Student: The target is Ubiquitin-related modifier 1: MSDAAKGAAGPTIPITIEFTGGLELLFGNERKHKVSLPASMEDGNPTNIAYLLPYLVDNLMQDQRKEMFIMEDNVRPGILVLINDADWELEGEEKYELQAGDNIVFVSTLHGG

The starting antibody Fv, numbered sequentially along each chain: VH: DVQLQESGPSLVKPSQTLSLTCSVTGDSITNGLWSWIRKFPGNRLEYMGYVIGPGVTFYNPSLKSRISITRDTSKNQYYLDLNSVTTEDTATYYCANENFDYWGQGTLVTVSA VL: DIVLTQSPATLSVTPGNSVSLSCRASQSIILLLHWYQQKSHESPRLLIKAASERVSGIPSRFSGSGSGTDFTLSINSVETEDFGMYFCQQSFQKPPTFGGGTKLEIK

This is the structural model for those sequences.
Amino acid sequence: MSDAAKGAAGPTIPITIEFTGGLELLFGNERKHKVSLPASMEDGNPTNIAYLLPYLVDNLMQDQRKEMFIMEDNVRPGILVLINDADWELEGEEKYELQAGDNIVFVSTLHGG
Amino acid sequence: DVQLQESGPSLVKPSQTLSLTCSVTGDSITNGLWSWIRKFPGNRLEYMGYVIGPGVTFYNPSLKSRISITRDTSKNQYYLDLNSVTTEDTATYYCANENFDYWGQGTLVTVSA
Amino acid sequence: DIVLTQSPATLSVTPGNSVSLSCRASQSIILLLHWYQQKSHESPRLLIKAASERVSGIPSRFSGSGSGTDFTLSINSVETEDFGMYFCQQSFQKPPTFGGGTKLEIK
């Protein structure tokens, strides 16, 4: 299931992803996921949240309703993103460069029930 | 089971600050998101804002800079301050958890001279 | 802000009959529409989440349907304890918004 990073160029970074507020339903009802990402993208730039978003859809999402999580290449407008307990708006949003040990939380605020 | 209970004054004069407390038992307010909602005479509900456990807030733009939501994690309480109230702020105020499956009983606050 | 329009404003029904309550959104909210019941002097109670998912403990006579902009709450064989206000609420974008409500009352 987990793909070993043997085909990835260069170092990887471990991060923790959390889904709550109902989003966990899209991801097998599992709140916490540990993943290893390449530290740099193919273009040489540091891996950021804009890279992370499609990665989560392609590799972790088990529900076909992608629009409940991503719309127009970014999180749905009602989703709150926390980077290490801080609102991502304070950290550069999708351009935030991921660091080893980061905890990224996605919350669908007011996802009823 | 989570329980929420609002407390505070039932009568506030115009131009003053409305201040309410939500006391939470059965869960830590450091977990997830905690909301304030109000219901006006005539059954109109308005979402006011939230605080997420780390202290990140969102405020409905309709309330502009009049609203402040804060917390005291040692008491497991979070608070609503609404500045410069008018009679149009007369409503029943509710606190609620992240998924809106637990609400406080509601407290009627009347703004009157 | 996303406006939710509920109709009818008041629905009078004899217990035992079935009813449908409408909620229409001003733009697509996909399926992120939730239904609440509120009886006099009580807090709102979540009935249906995500258009059609009944919350645990809610009687099977309650059901929800719809997607996009048009949503329906159905109550099959209304019981006397069902009278009260019903609200829809969207969680598609911030701020969350509520419909104006439908009052279900005894005929």
């Amino acid at each position: 299931m987990s793909d070993a990073a043997k085909g990835a160029a260069g170092p990887t970074i471990p991060i923790t992803i959390e889904f709550t507020g109902g989003l966990e339903l899209l991801f097998g009802n599992e709140r916490k996921h540990k993943v290893s990402l390449p530290a740099s993208m193919e273009d040489g730039n540091p891996t950021n949240i804009a890279y992370l978003l499609p990665y989560l859809v392609d590799n972790l999402m088990q529900d076909q309703r992608k629009e409940m999580f991503i719309m127009e290449d970014n999180v749905r407008p009602g989703i709150l993103v926390l980077i290490n307990d801080a609102d991502w708006e304070l950290e550069g949003e999708e351009k935030y460069e991921l660091q080893a040990g980061d905890n990224i939380v996605f919350v669908s605020t007011l996802h009823g029930g | 089971d989570v329980q929420l209970q609002e407390s505070g004054p039932s009568l506030v004069k115009p131009s003053q600050t409305l201040s309410l407390t939500c006391s939470v038992t059965g869960d830590s307010i450091t977990n997830g998101l905690w909301s304030w909602i109000r219901k006006f005479p005539g059954n109109r509900l308005e979402y006011m804002g939230y605080v997420i456990g780390p202290g990140v807030t969102f405020y409905n733009p309709s309330l502009k800079s009049r609203i402040s939501i804060t917390r005291d994690t040692s008491k497991n309480q979070y608070y609503l301050d609404l500045n410069s109230v008018t009679t149009e702020d007369t409503a029943t105020y509710y606190c609620a958890n992240e998924n809106f499956d637990y609400w406080g009983q509601g407290t009627l606050v009347t703004v009157s001279a | 802000d996303i406006v939710l329009t509920q109709s009818p404003a008041t629905l009078s029904v004899t217990p035992g009959n079935s009813v449908s309550l409408s909620c229409r959104a001003s733009q697509s909210i996909i399926l992120l529409l939730h239904w609440y019941q509120q009886k006099s002097h009580e807090s709102p109670r979540l009935l249906i989440k995500a258009a059609s998912e009944r919350v645990s403990g809610i009687p099977s006579r309650f059901s929800g349907s719809g997607s996009g902009t048009d949503f329906t709450l159905s109550i099959n064989s209304v019981e006397t304890e069902d009278f009260g206000m019903y609200f829809c609420q969207q969680s598609f974008q911030k701020p969350p918004t509520f419909g104006g409500g439908t009052k279900l009352e005894i005929k």

All structures and outcomes here are computed predictions, untested by experiment.

What do VL K49W, Q89N and F92N do?

Tutor: They are expected to hurt. VL Asn92 keeps the backbone hydrogen bond to target Gly78 but loses the one to Arg76, along with packing against Met71. VL Trp49 trades target Gly113 for Leu25. The lost phenyl ring may matter, though the replacements can't be separated.

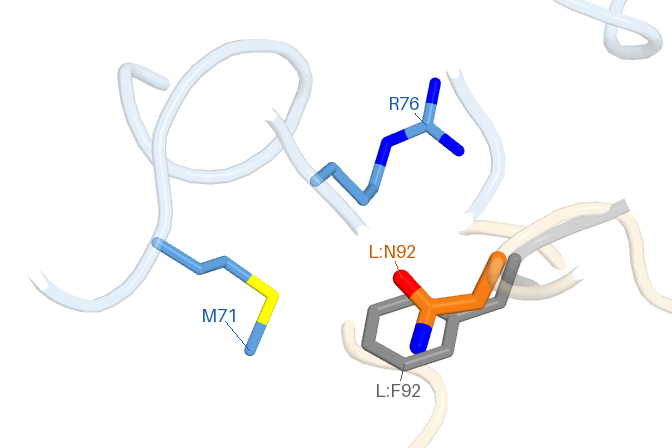
VL F92N near target Met71 and Arg76, with the old side chain gray, the new one orange and target residues blue. In every panel, a dashed line is a polar contact in that particular model; the description keeps to bonds found in a majority of the models.

Student: What about VH L33S and N99H?

Tutor: They are predicted to be tolerated, without gain, so the start remains the reference. VH Leu33 only grazes target Thr109, so serine seems to forfeit little. VH His99 meets target His111 instead of bonding to Gly113.

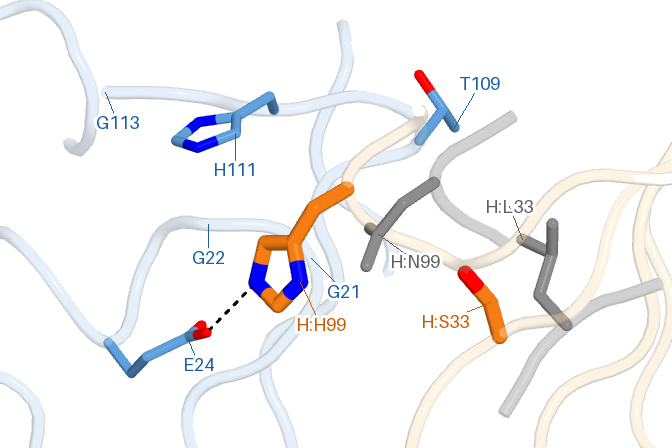
VH N99H and L33S near target Thr109, His111 and Gly113.

Student: And VH V56F, E98S and N99P?

Tutor: A predicted gain, and this candidate becomes the reference. VH Pro99 leaves target Gly113 to lie against Gly21, Gly22 and Leu25, its backbone bonding to His111. VH Ser98 preserves the hydrogen bond to target Gly21, and VH Phe56 still meets target Leu82. Broader packing may contribute.

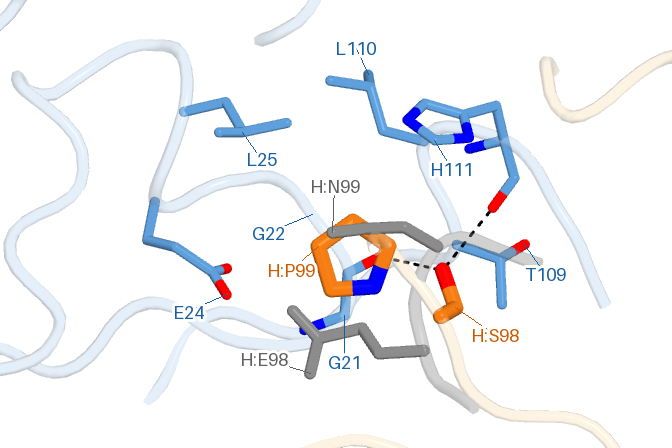
VH E98S and N99P near target Gly21, Leu25 and His111, with the old binder superimposed on the new pose.

Student: How do VH N31Y and P99N fare?

Tutor: This candidate is less likely to bind, by the model. VH Tyr31 only brushes target Arg31, where asparagine sits snugly. VH Asn99 loses proline's packing and hydrogen bond, and VH Ser98 stops bonding to target Gly21.

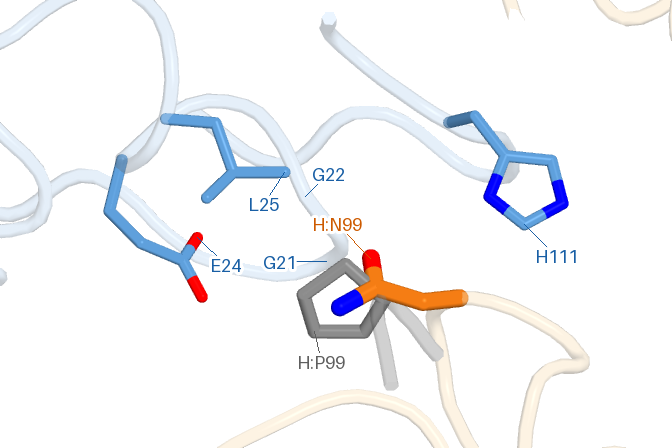
VH P99N near target Gly21, Gly22, Leu25 and His111.

Student: What about VH F56V, P99N and F100K?

Tutor: A large predicted loss. VH Val56 still reaches target Leu82, but VH Asn99 again makes only glancing contacts. VH Lys100 skims target His111 to Gly113, perhaps bringing a charge into the interface without a partner.

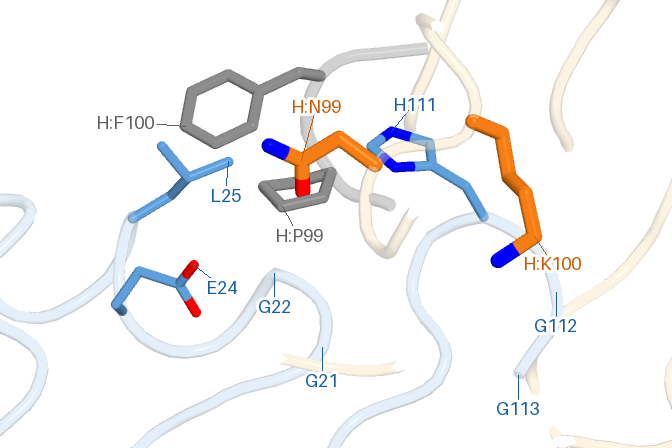
VH P99N and F100K near target Gly21, His111 and Gly113.

Student: And VL E53W with K94V?

Tutor: They are predicted to be very damaging. VL Glu53 forms a salt bridge with target Arg65, which neutral tryptophan cannot reproduce. VL position 94 makes faint contacts either way, while VL Phe92 loses its hold on target Arg76.

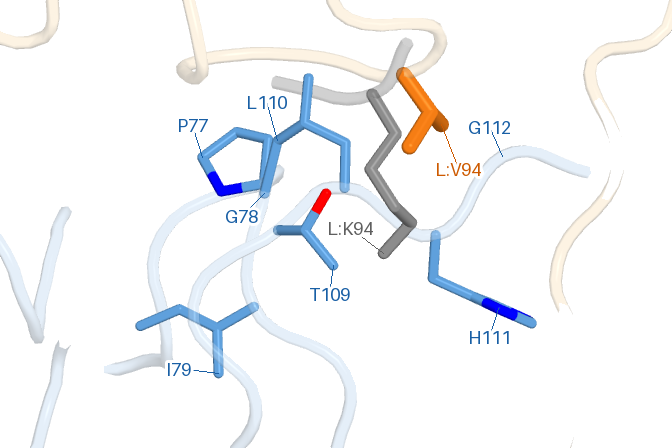
VL K94V near target Pro77, Gly78 and Thr109.

Student: What happens with VH L33Q and VL E53Y?

Tutor: They are expected to hurt badly. The candidate has no reliable modelled placement, so its contacts are unknown. It gives up a leucine resting on target Gly21 and Thr109, and the charge that pairs with target Arg65. Either could matter.

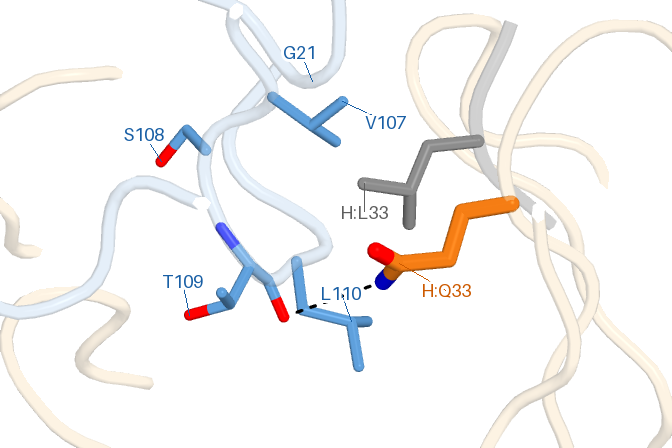
VH L33Q near target Gly21, Val107 and Thr109.

Student: And VH P99N with VL P95L?

Tutor: This pair is expected to help, and joins the reference. VH Asn99 loses proline's packing but keeps the backbone bond to target His111. VL Leu95, like the proline before it, has no stable contact. Elsewhere, VH Phe58, VH Phe100 and VL Lys94 gain packing against target Leu80, His111 and Gly78 respectively. The replaced residues' own contacts don't explain the gain; the loops may settle differently.

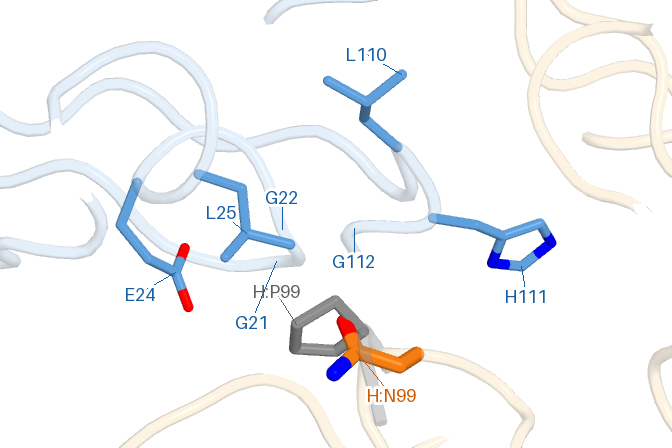
VH P99N near target Gly21, Leu25 and His111.

Student: What do VH T30R and S98L do with VL P96L?

Tutor: They are predicted to be advantageous, and all carry forward. VH position 98 shifts from target Gly21 to Thr109, whose methyl group may suit leucine. VH Asn99 gains packing against target Gly21 and Gly22 and a backbone bond to Gly112. VL Leu96 stays against target Thr109, and VH Arg30 makes no lasting contact.

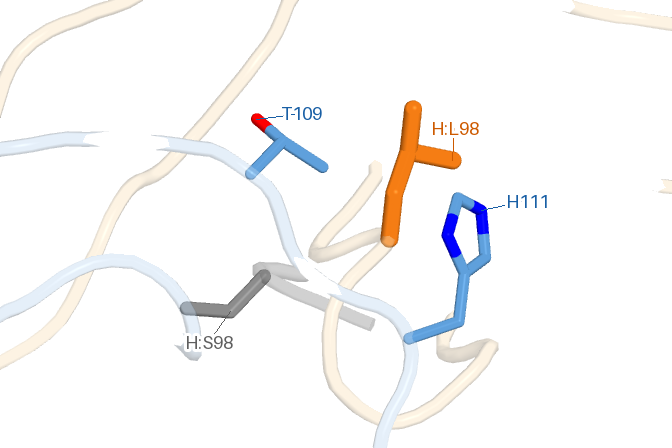
VH S98L near target Thr109 and His111, with the old binder superimposed on the new pose.

Student: How about VL H34Q and Q89L?

Tutor: The model finds this candidate more likely to bind, making it the reference. Both positions give up hydrogen bonds to target His111, but VL Gln34 still lies against it, VL Leu89 grazes it and VH Leu98 now joins them. The fit around that ring may outweigh those particular bonds.

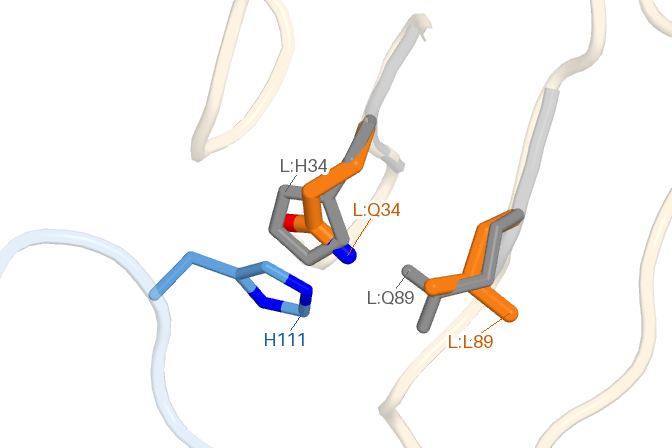
VL H34Q and Q89L around target His111.

Student: And VH L33F with VL L32A?

Tutor: The predicted loss is large, with no trustworthy pose to inspect. In the reference, VH Leu33 touches target Gly21, where phenylalanine might crowd the backbone. VL Leu32 spans target Met68 and Arg76, which alanine is probably too short to do.

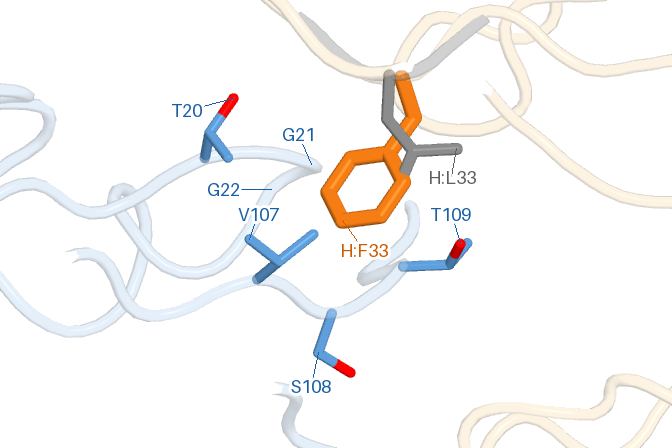
VH L33F near target Gly21 and Thr109, with the candidate superimposed on the reference pose.

Student: What about VH F56V and VL Q34H?

Tutor: They are expected to hurt. VH Val56 keeps target Leu80 and Leu82 but lacks phenylalanine's reach to Asp87. VL His34 leaves target His111 for Leu110, bonding to its backbone. New hydrogen bonds apparently don't compensate for the altered packing.

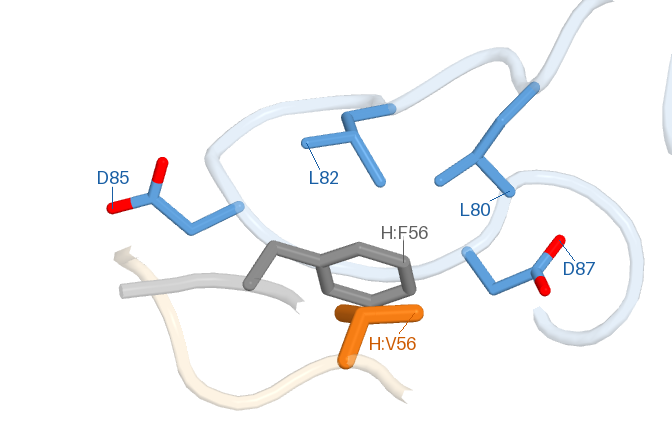
VH F56V near target Leu80, Leu82 and Asp87.

Student: And VH F56R and F100H with VL L32F?

Tutor: Binding is far less likely, by the model. VH Arg56 retains only target Leu82, forming no salt bridge with Asp87, and VH His100 loses target Gly113. VL Phe32 keeps leucine's partners, but VL Phe92 loses its bond to target Arg76. A charged side chain may suit the target's leucine patch poorly.

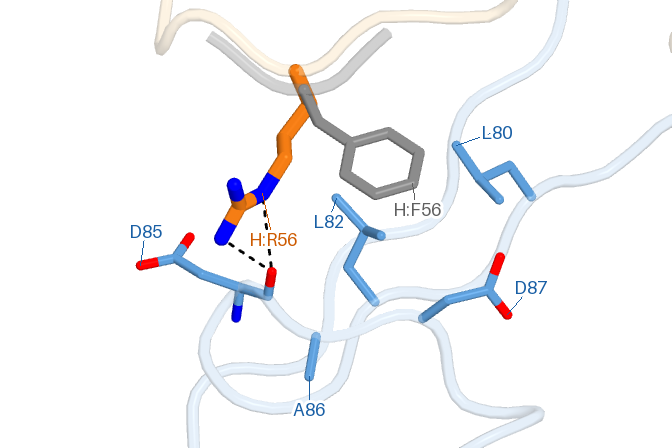
VH F56R near target Leu80, Leu82 and Asp87.

Student: How does VH L98E fare with VL Q34H and L96P?

Tutor: A large predicted loss. VH Glu98 abandons target Thr109 and His111 for a hydrogen bond to Gly21 and a salt bridge with Arg31, but sits near Glu24, which may repel it. VL His34 loses target His111, and VL Pro96 only skims target Thr109.

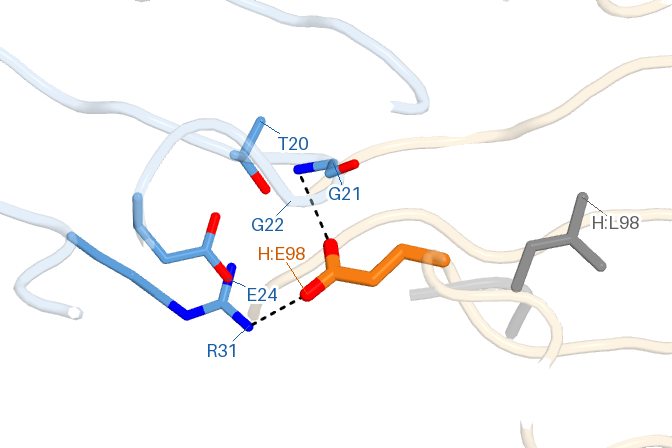
VH L98E near target Gly21, Glu24 and Arg31, with the old binder superimposed on the new pose.

Student: What about VH L98Y with VL E53W and S91Q?

Tutor: They are predicted to be very damaging. VH Tyr98 moves from target Thr109 and His111 to Gly21, and VL Trp53 loses the salt bridge to target Arg65. VL Gln91 keeps its backbone bond to target Arg76 and adds contact with Thr109, apparently too little to compensate.

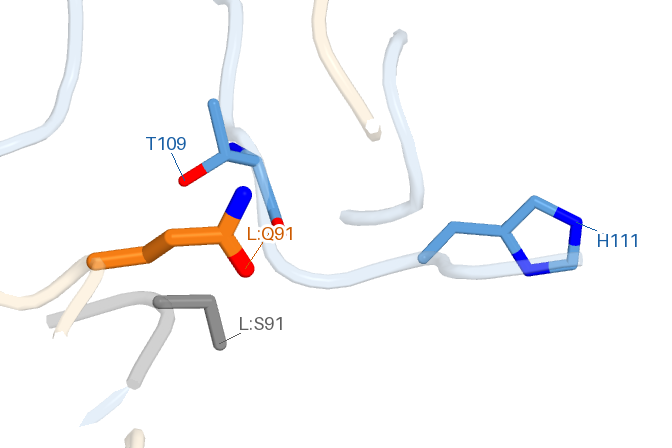
VL S91Q near target Thr109 and His111.

Student: Which candidate is best overall?

Tutor: The reference carrying VH T30R, V56F and E98L with VL H34Q, Q89L, P95L and P96L. By the model, it is far more likely to bind than the start, and its interface is confidently predicted: VH: DVQLQESGPSLVKPSQTLSLTCSVTGDSIRNGLWSWIRKFPGNRLEYMGYVIGPGFTFYNPSLKSRISITRDTSKNQYYLDLNSVTTEDTATYYCANLNFDYWGQGTLVTVSA VL: DIVLTQSPATLSVTPGNSVSLSCRASQSIILLLQWYQQKSHESPRLLIKAASERVSGIPSRFSGSGSGTDFTLSINSVETEDFGMYFCLQSFQKLLTFGGGTKLEIK

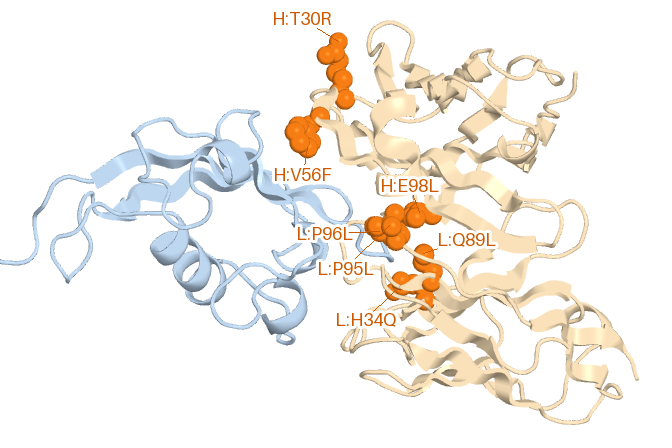
The final complex, with the target pale blue, the binder pale orange and side chains that differ from the start as orange spheres.

Student: What does this target want from a binder?

Tutor: The predictions favor enclosing its tail. VH Leu98 and VL Gln34, Tyr36, Leu46 and Lys49 surround target His111, leucines at VH 98 and VL 96 meet target Thr109, and VH Asn99 bonds to the backbone of target Gly112 and Gly113.

They also favor an aromatic ring at VH 56 over target Leu80 and Leu82, hydrophobic VL Leu32 and Phe92 against target Met68, Met71 and Arg76, and an acidic side chain at VL 53 facing target Arg65.

They disfavor candidates that remove that acid, shrink VL 32 or 92 or VH 56, or swap the hydrophobic side chains at VH 56, 98 or 100 for charged ones. Since every candidate combines replacements, each single-position preference remains an inference.